Substitutions in a nanobody against a viral helix-turn-helix protein

The target is a DNA-binding protein with a helix-turn-helix domain, from a viral metagenome; the sequence may represent only one domain.

Target sequence: MRTVQNDRKIKLIEKRLKRIEEMIDLLPTVTSFDLKQLELIDKKILNVLHVKGTDGATTTEIADNLGYEDPEGSGRVTVYRRLKRIERVTSRAKGLPFVITESRRWFLNFDDYDFRIKDDVLEKIE

The binder is a 125-residue nanobody, numbered sequentially rather than by an antibody scheme.

Starting sequence: QVQLVESGGGSVQAGGSLRLSCAASGTLSLFPLLGWFRQAPGKEREGVAALNTVTDRTYYADSVKGRFTVSLDNAKNTVYLQMNSLKPEDTALYYCAATNVVPKDPLDPNGFNYWGQGTQVTVSA

Folding the sequences together gives this model.
């Protein structure tokens, strides 16, 4: 039995099931969440990831790009906390997260969303 | 592209004060770094002051420390440069600037992507 592989598959399935249940339960209220409900720091983080595109960024890189004094320490931790919150809140509200992580890099979820820019900042996610 | 428009320039005697304003078409606080730059005739553009909107840290050129103050008013979507104790050496065209990625030197003009047209400040002896 491939214990680590099976655990990843189970976690993936559980994530997909939770998404489906949230989409079904939230159908009448799916339109209640939008970009305005994110805090300004969250939007700045999303803007950095938009600039990075499909290359993504580590939390240290995001913290450095935002000008934190300690991007390898407290800056990185702060960015990580914001990214985890964005992931959780947007998954619950929209069914799929606005951000995804793989191999310690964070990305915008371009597969499931269109990230529209106006005046050089992220305006809308659909 | 975000539009930046400076105002508040003019002529003043040495020792006087001016406050520059920069208005924007987009939300200024979404840019992690906002800056003021200046360029005198025949000289290169130089950083004057900058504000990091994530950390609230401010940065000043040595030549203006203690005399100039940068600030952001989110409600008015306007960044200010308060200039006190003005000297003839402060005479220049002053630019507002913004960027989405904070450079290693927050006063490096090459680190800023978006620029206003400038407002003239003239300080007479």
């Amino acid at each position: 039995m491939r214990t680590v592989q099976n655990d990843r598959k189970i976690k993936l399935i559980e994530k997909r099931l939770k998404r489906i249940e949230e989409m079904i339960d939230l159908l009448p209220t799916v339109t209640s969440f939008d970009l305005k409900q994110l805090e300004l720091i969250d939007k700045k983080i999303l803007n950095v990831l938009h600039v990075k595109g499909t290359d993504g960024a580590t939390t240290t890189e995001i913290a450095d790009n935002l000008g934190y004094e300690d991007p390898e320490g407290s800056g990185r931790v702060t960015v990580y906390r914001r990214l985890k919150r964005i992931e959780r809140v947007t998954s619950r509200a929209k069914g799929l997260p606005f951000v995804i992580t793989e191999s310690r890099r964070w990305f915008l979820n371009f597969d499931d969303y269109d990230f529209r820019i106006k005046d050089d900042v992220l305006e809308k996610i659909e | 592209q975000v539009q930046l428009v400076e105002s508040g320039g003019g002529s003043v005697q040495a020792g006087g004060s001016l406050r520059l304003s920069c208005a924007a078409s987009g939300t200024l606080s979404l840019f992690p770094l906002l800056g003021w730059f200046r360029q005198a005739p025949g000289k290169e553009r130089e950083g004057v002051a900058a504000l990091n909107t994530v950390t609230d840290r401010t940065y000043y050129a040595d030549s203006v420390k203690g005399r100039f103050t940068v600030s952001l008013d989110n409600a008015k979507n306007t960044v200010y440069l308060q200039m006190n104790s003005l000297k003839p050496e402060d005479t220049a065209l002053y630019y507002c600037a913004a960027t989405n990625v904070v450079p290693k030197d927050p006063l490096d003009p090459n680190g800023f992507n978006y620029w206003g047209q400038g407002t003239q400040v003239t300080v007479s002896a």

The site on the target comprises a helical face from Leu40 to Val51, a helix end and loop from Asp64 to Glu69, and a short segment of Asp119, Asp120 and Val121. All structures and outcomes here are model predictions, and none has been measured. Each trial makes substitutions in the reference, the best binder so far, and is compared with it.

Trial 1. The short version for Ser29→Gly + Leu30→His + Lys104→Arg + Tyr114→Asn: much worse predicted binding. Gly29 keeps the backbone hydrogen bond to target Lys44, but the more polar His30 retains only target Leu40 and Val121, losing Lys43. Asn114 gives up the tyrosine's hydrogen bond and most of its packing with target Asp120. Position 104 makes no lasting contact either way. Both losses may contribute.

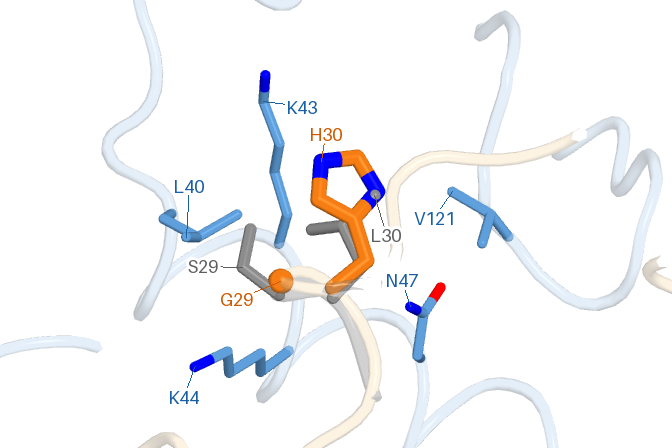
Leu30→His and Ser29→Gly beside target Leu40, Lys43, Lys44, Asn47 and Val121, with old side chains gray, new ones orange and target residues blue. The close-ups each come from a single predicted structure, whose polar contacts are dashed; the text goes by what most predictions agree on, which may be fewer bonds.

Trial 2. With Ser29→Arg + Pro32→Lys, predicted binding goes down sharply. In the reference, Ser29 bonds to target Lys44 and Pro32 rests against target Leu66. The variant cannot be placed reliably. Repulsion between two new positive charges and Lys44 is a plausible cause.

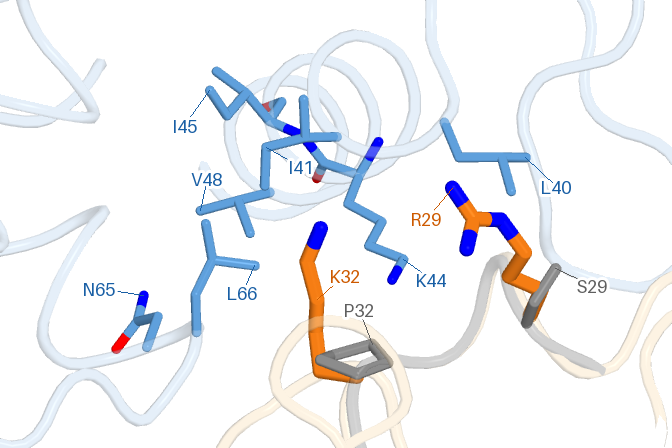
Pro32→Lys and Ser29→Arg, overlaid on the earlier design's pose, near target Leu40, Lys44 and Leu66.

Trial 3. Given Gly26→Ala + Ser29→Trp + Phe31→Leu + Arg57→Asp, the model expects greatly diminished binding. Trp29 reaches target Leu40 but loses the bond to Lys44. Leu31 only grazes the target, where the phenyl ring lay against Asp120 and Val121, and Asp57 forfeits the salt bridge to target Glu69. Ala26 makes no lasting contact, and binder Tyr114 shifts from target Asp120 to Asp119. No single loss can be assigned the blame.

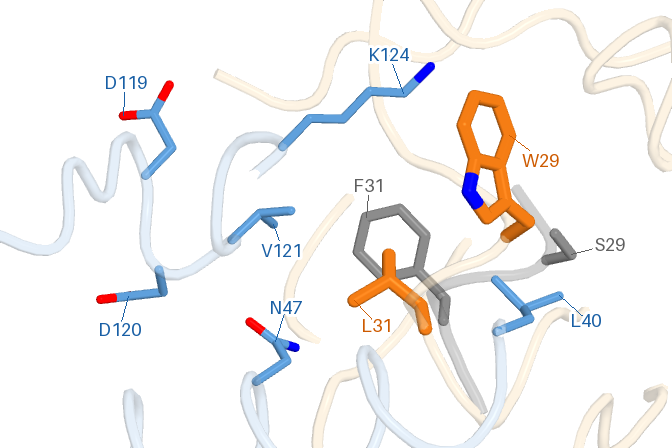
Ser29→Trp and Phe31→Leu near target Leu40, Asn47, Asp120 and Val121.

Trial 4. Asn100→His is predicted to give better binding. Histidine keeps the CDR3 hydrogen bond to the backbone of target Asp120 and adds packing against target Asn47 and Val51, while binder Val2 also settles against Asp120. The ring appears to fill space that asparagine leaves empty without sacrificing the polar contact. This variant becomes the reference.

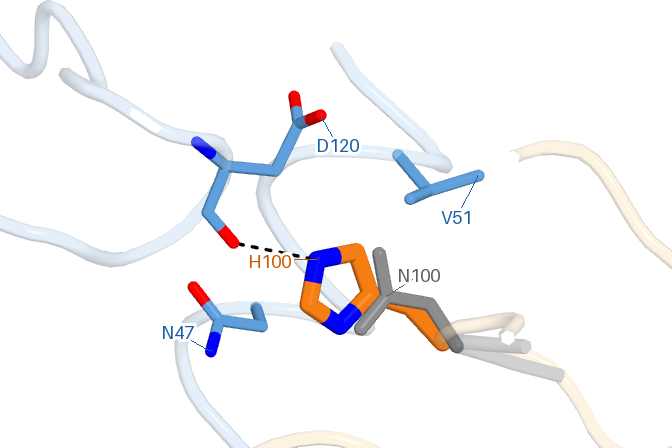
Asn100→His with target Asn47, Val51 and Asp120.

Trial 5. With Ser29→Tyr + Phe31→Asn, predicted binding falls steeply. Tyr29 keeps the bond to target Lys44 and adds contact with Leu40, but the small, polar Asn31 no longer holds target Asp120. Binder Val2 also loses Asp120, and binder Leu30 loses target Val121. This suggests that the phenyl ring supports its neighbors' contacts, although Tyr29 may share responsibility.

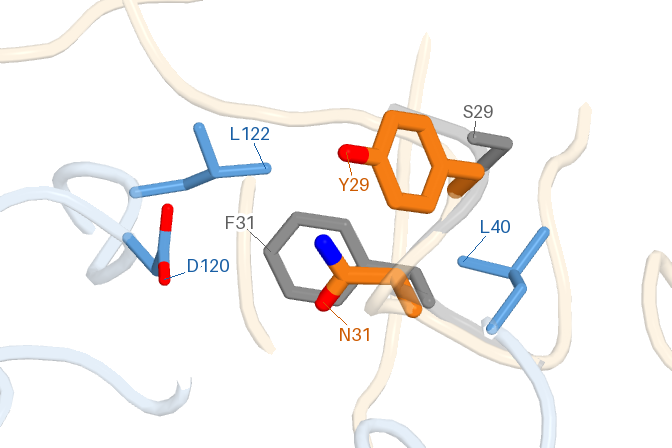
Ser29→Tyr and Phe31→Asn near target Leu40, Asp120 and Leu122.

Trial 6. For Pro32→Asn + Asp105→Asn + Pro109→Ala + Asn113→Lys, the model expects improved binding. Position 32 exchanges packing on target Leu66 for packing on Lys44, and binder Val54 loses a contact with target Ile41. The three CDR3 positions stay off the target before and after, so any effect would be indirect, perhaps through loop shape or charge. The gain belongs to the group, and all four are carried forward.

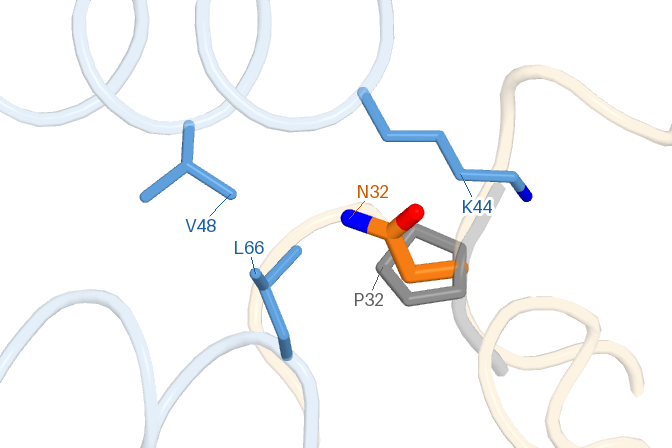
Pro32→Asn with target Lys44, Val48 and Leu66.

Trial 7. Gly26→Lys is expected to give worse binding. Both residues merely brush target Asp119, and the added positive charge forms no salt bridge. The contacts do not explain the decline; CDR1 may need glycine's backbone freedom here.

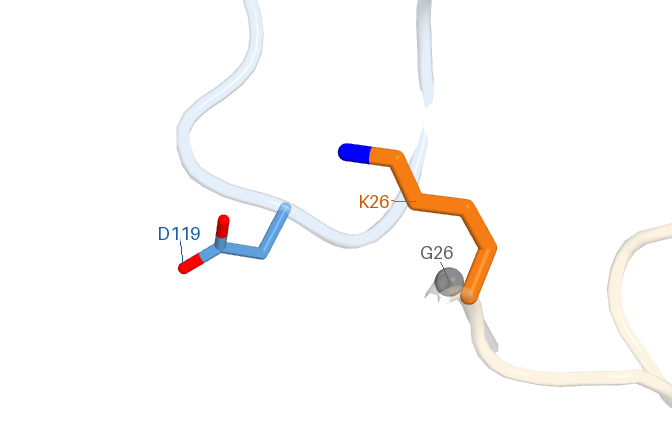
Gly26→Lys beside target Asp119.

Trial 8. With Ser29→Gln + Thr53→Asp + His100→Ser + Val101→Trp, predicted binding drops sharply. The variant has no dependable placement. In the reference, Ser29 and Thr53 both bond to target Lys44, His100 spans target Asn47, Val51 and Asp120, and Val101 meets target Val51 and Asn65. Serine may leave a gap while tryptophan crowds the adjoining surface, but the effects are not separable.

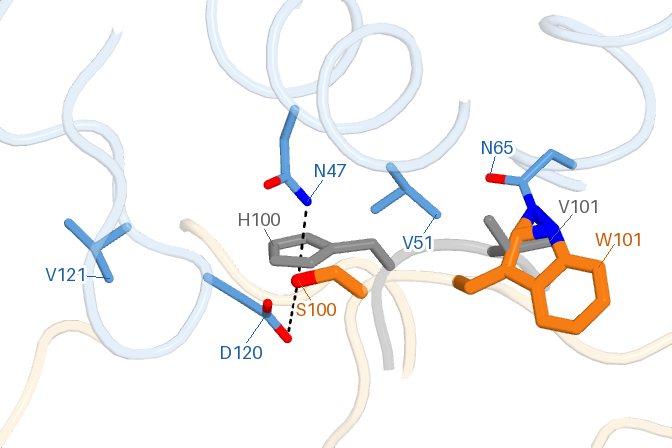
His100→Ser and Val101→Trp near target Asn47, Val51, Asn65 and Asp120.

Trial 9. Given Leu30→Ser + Asn32→Thr, the model expects diminished binding. Ser30 touches target Asp120 and bonds to its backbone, but abandons the leucine's packing on target Leu40, Lys43 and Val121. Thr32 rests on target Leu66 instead of Lys44. One hydrogen bond seems a poor exchange for a broad nonpolar contact, though position 32 may also contribute.

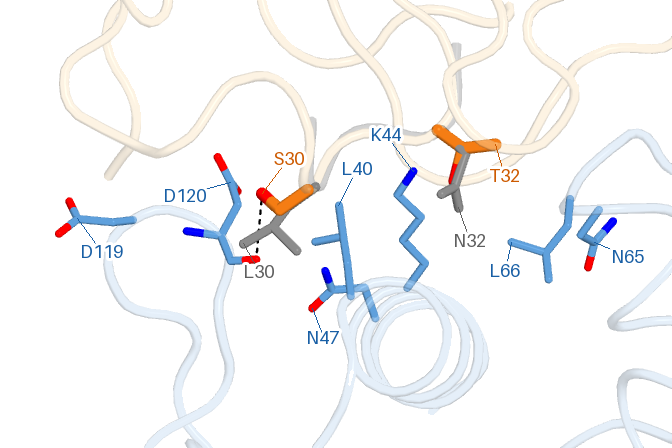
Leu30→Ser and Asn32→Thr near target Leu40, Lys44, Leu66 and Asp120.

Trial 10. Leu30→Tyr is predicted to give worse binding. Tyrosine meets the same target residues as leucine, namely Leu40, Lys43 and Val121, so the contacts alone leave the result unexplained. A branched aliphatic chain may fit this patch more closely than a flat ring with a hydroxyl.

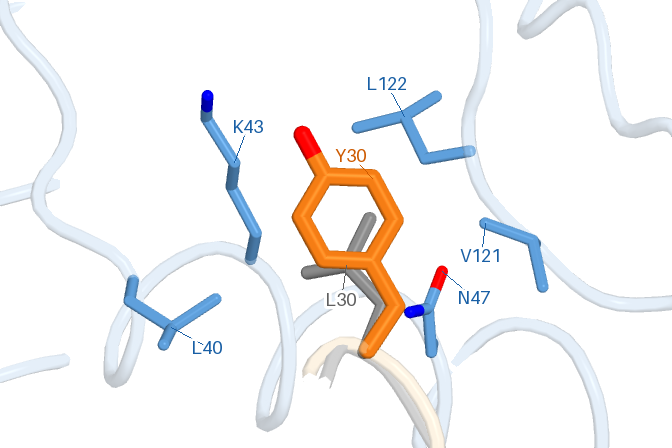
Leu30→Tyr with target Leu40, Lys43 and Val121.

Trial 11. With Phe31→Pro + Tyr114→Leu, predicted binding goes down by a large margin. Both aromatic rings lie against target Asp120 in the reference, and Phe31 also covers target Val121. The variant's placement is uncertain. Removing both rings probably leaves this segment poorly held, and proline may also distort CDR1.

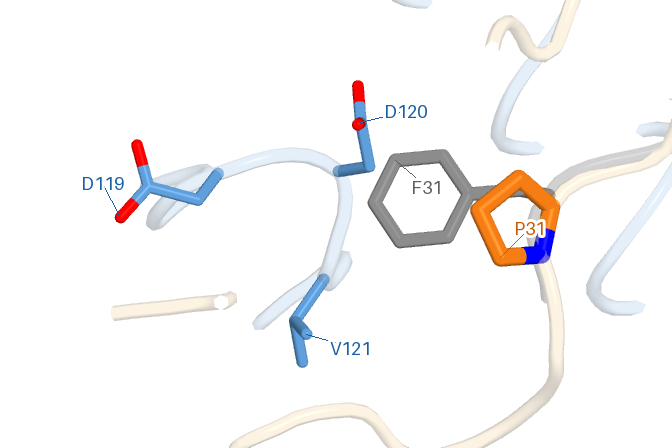
Phe31→Pro near target Asp119, Asp120 and Val121.

Trial 12. Given Arg57→Lys + His100→Tyr + Val101→Phe + Ala109→Pro, the model expects much weaker binding. Lys57 keeps the charge but not the salt bridge to target Glu69. Tyr100 touches target Asn47 and Ile117 but loses Val51 and the bond to Asp120. Phe101 adds target Val48 and Lys52, while binder Val102 loses its backbone-to-backbone bond with target Asn65 and its packing on Leu66 and Gly67. Position 109 remains off the target. The larger rings appear to displace CDR3.

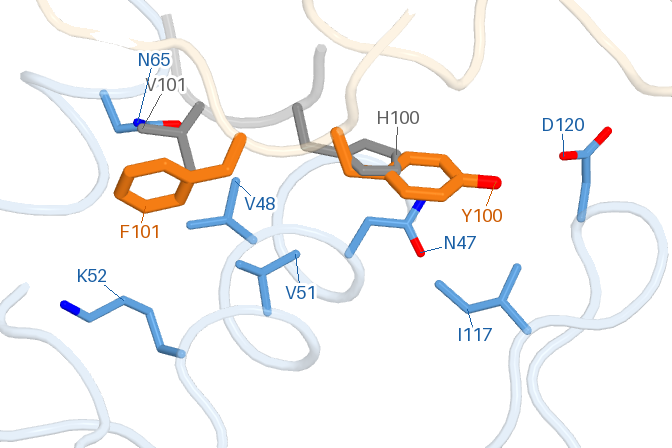
His100→Tyr and Val101→Phe near target Asn47, Val48, Val51, Lys52, Asn65 and Asp120.

Trial 13. Asn32→Pro + Thr55→Ile + Asn105→Asp + Phe112→Tyr gives worse predicted binding. Pro32 returns from target Lys44 to Leu66, and Ile55 extends the threonine's contact with target Tyr68 to Glu69. Positions 105 and 112 make no lasting contact. Two of these substitutions undo part of trial 6, which is consistent with Asn32 or Asn105 being useful but isolates neither.

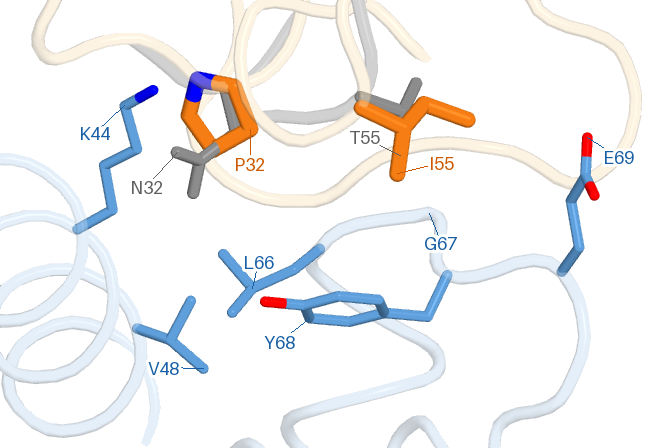
Thr55→Ile and Asn32→Pro near target Lys44, Leu66, Tyr68 and Glu69.

Trial 14. With Asn32→Phe, predicted binding falls sharply. Asparagine sits against target Lys44, whereas the phenylalanine variant cannot be positioned with confidence. Proline and threonine are accommodated here, while lysine in trial 2 also accompanies an unresolved complex, so the space probably admits only small side chains.

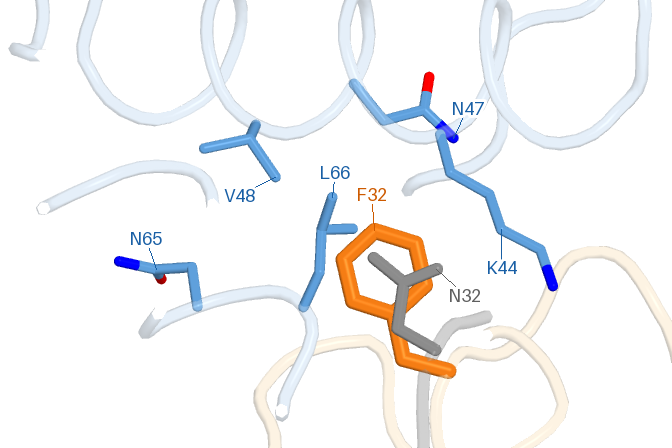
Asn32→Phe near target Lys44, Asn47, Val48, Asn65 and Leu66.

Trial 15. Given Val101→Phe, the model expects greatly diminished binding. The ring keeps target Val51 and Asn65 and gains Val48, and a few contacts appear elsewhere. However, binder His100 loses Val51, and binder Val102 again loses its backbone-to-backbone bond with Asn65 and its packing on target Leu66. This substitution alone reproduces much of the disruption in trial 12, suggesting that bulk here pushes the neighboring residues out of place.

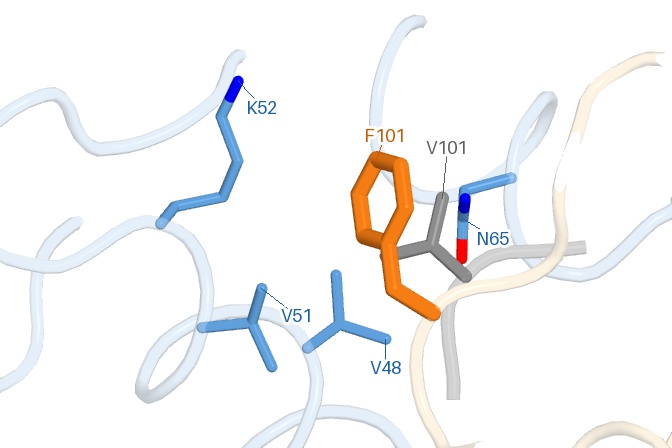
Val101→Phe with target Val48, Val51, Lys52 and Asn65.

Trial 16. Asn110→Glu + Tyr114→His is expected to give better binding. In the reference, Tyr114 only packs against target Asp120, having lost its initial hydrogen bond; His114 both packs and bonds. Position 110 makes no lasting contact in either form. The compact polar ring is the more evident explanation, although it is not tested alone. Both substitutions enter the reference.

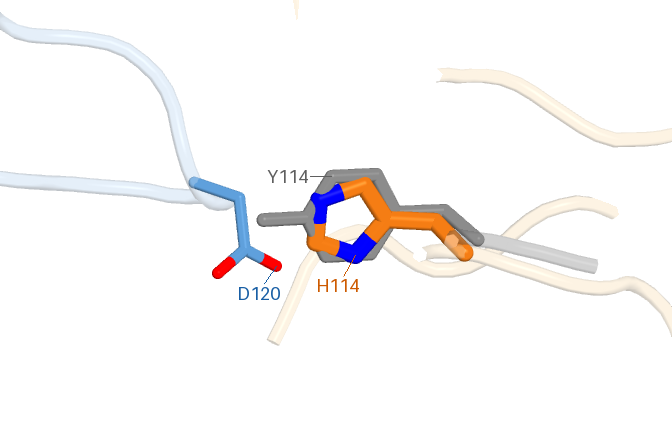
Tyr114→His beside target Asp120.

Trial 17. With Thr27→Phe + Arg57→Glu, predicted binding goes down. Phe27 loses the threonine's marginal contact with target Val121. Glu57 replaces the salt bridge to target Glu69 with a nearby like charge, and this repulsion is the likelier cause.

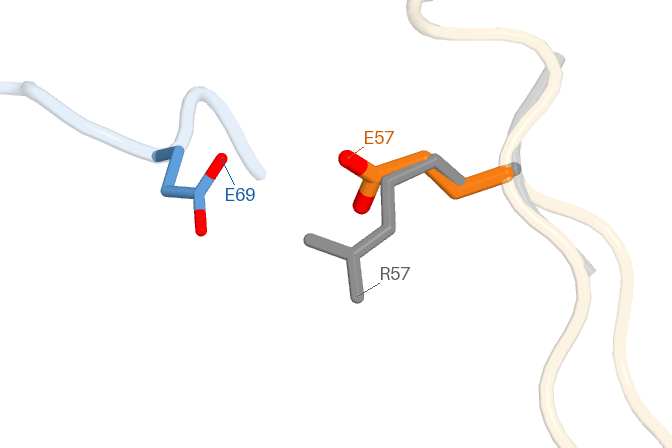
Arg57→Glu beside target Glu69.

The best design overall is that of trial 16, carrying Pro32→Asn + Asn100→His + Asp105→Asn + Pro109→Ala + Asn110→Glu + Asn113→Lys + Tyr114→His. It is predicted to bind far better than the starting nanobody, with a confidently modelled interface.

Final sequence: QVQLVESGGGSVQAGGSLRLSCAASGTLSLFNLLGWFRQAPGKEREGVAALNTVTDRTYYADSVKGRFTVSLDNAKNTVYLQMNSLKPEDTALYYCAATHVVPKNPLDAEGFKHWGQGTQVTVSA

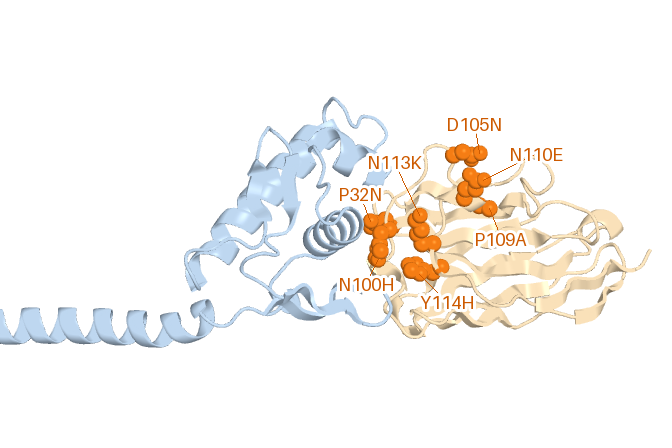
The final complex, with the target pale blue, the binder pale orange and side chains that differ from the start as orange spheres.

The predictions favor a binder that holds all three parts of the site. At target Asp120 and Val121, they favor a phenyl ring at binder position 31 and rings that can hydrogen bond, such as histidine, at 100 and 114, supported by framework Val2. On the helical face, they favor leucine at 30 against target Leu40 and Lys43, and small, uncharged residues at 29, 32 and 53 around target Lys44. Along target Asn65 to Glu69, they favor a compact valine at 101, which lets binder Val102 pair with the target backbone, and arginine at 57 for the salt bridge. Binder Asn52 and Val54 also hold this stretch but are never varied. The predictions disfavor bulk at 32 and 101, tyrosine or polar residues at 30, loss of the ring at 31, lysine at 26 and an acid facing target Glu69. Added contacts tend not to help when they displace existing ones.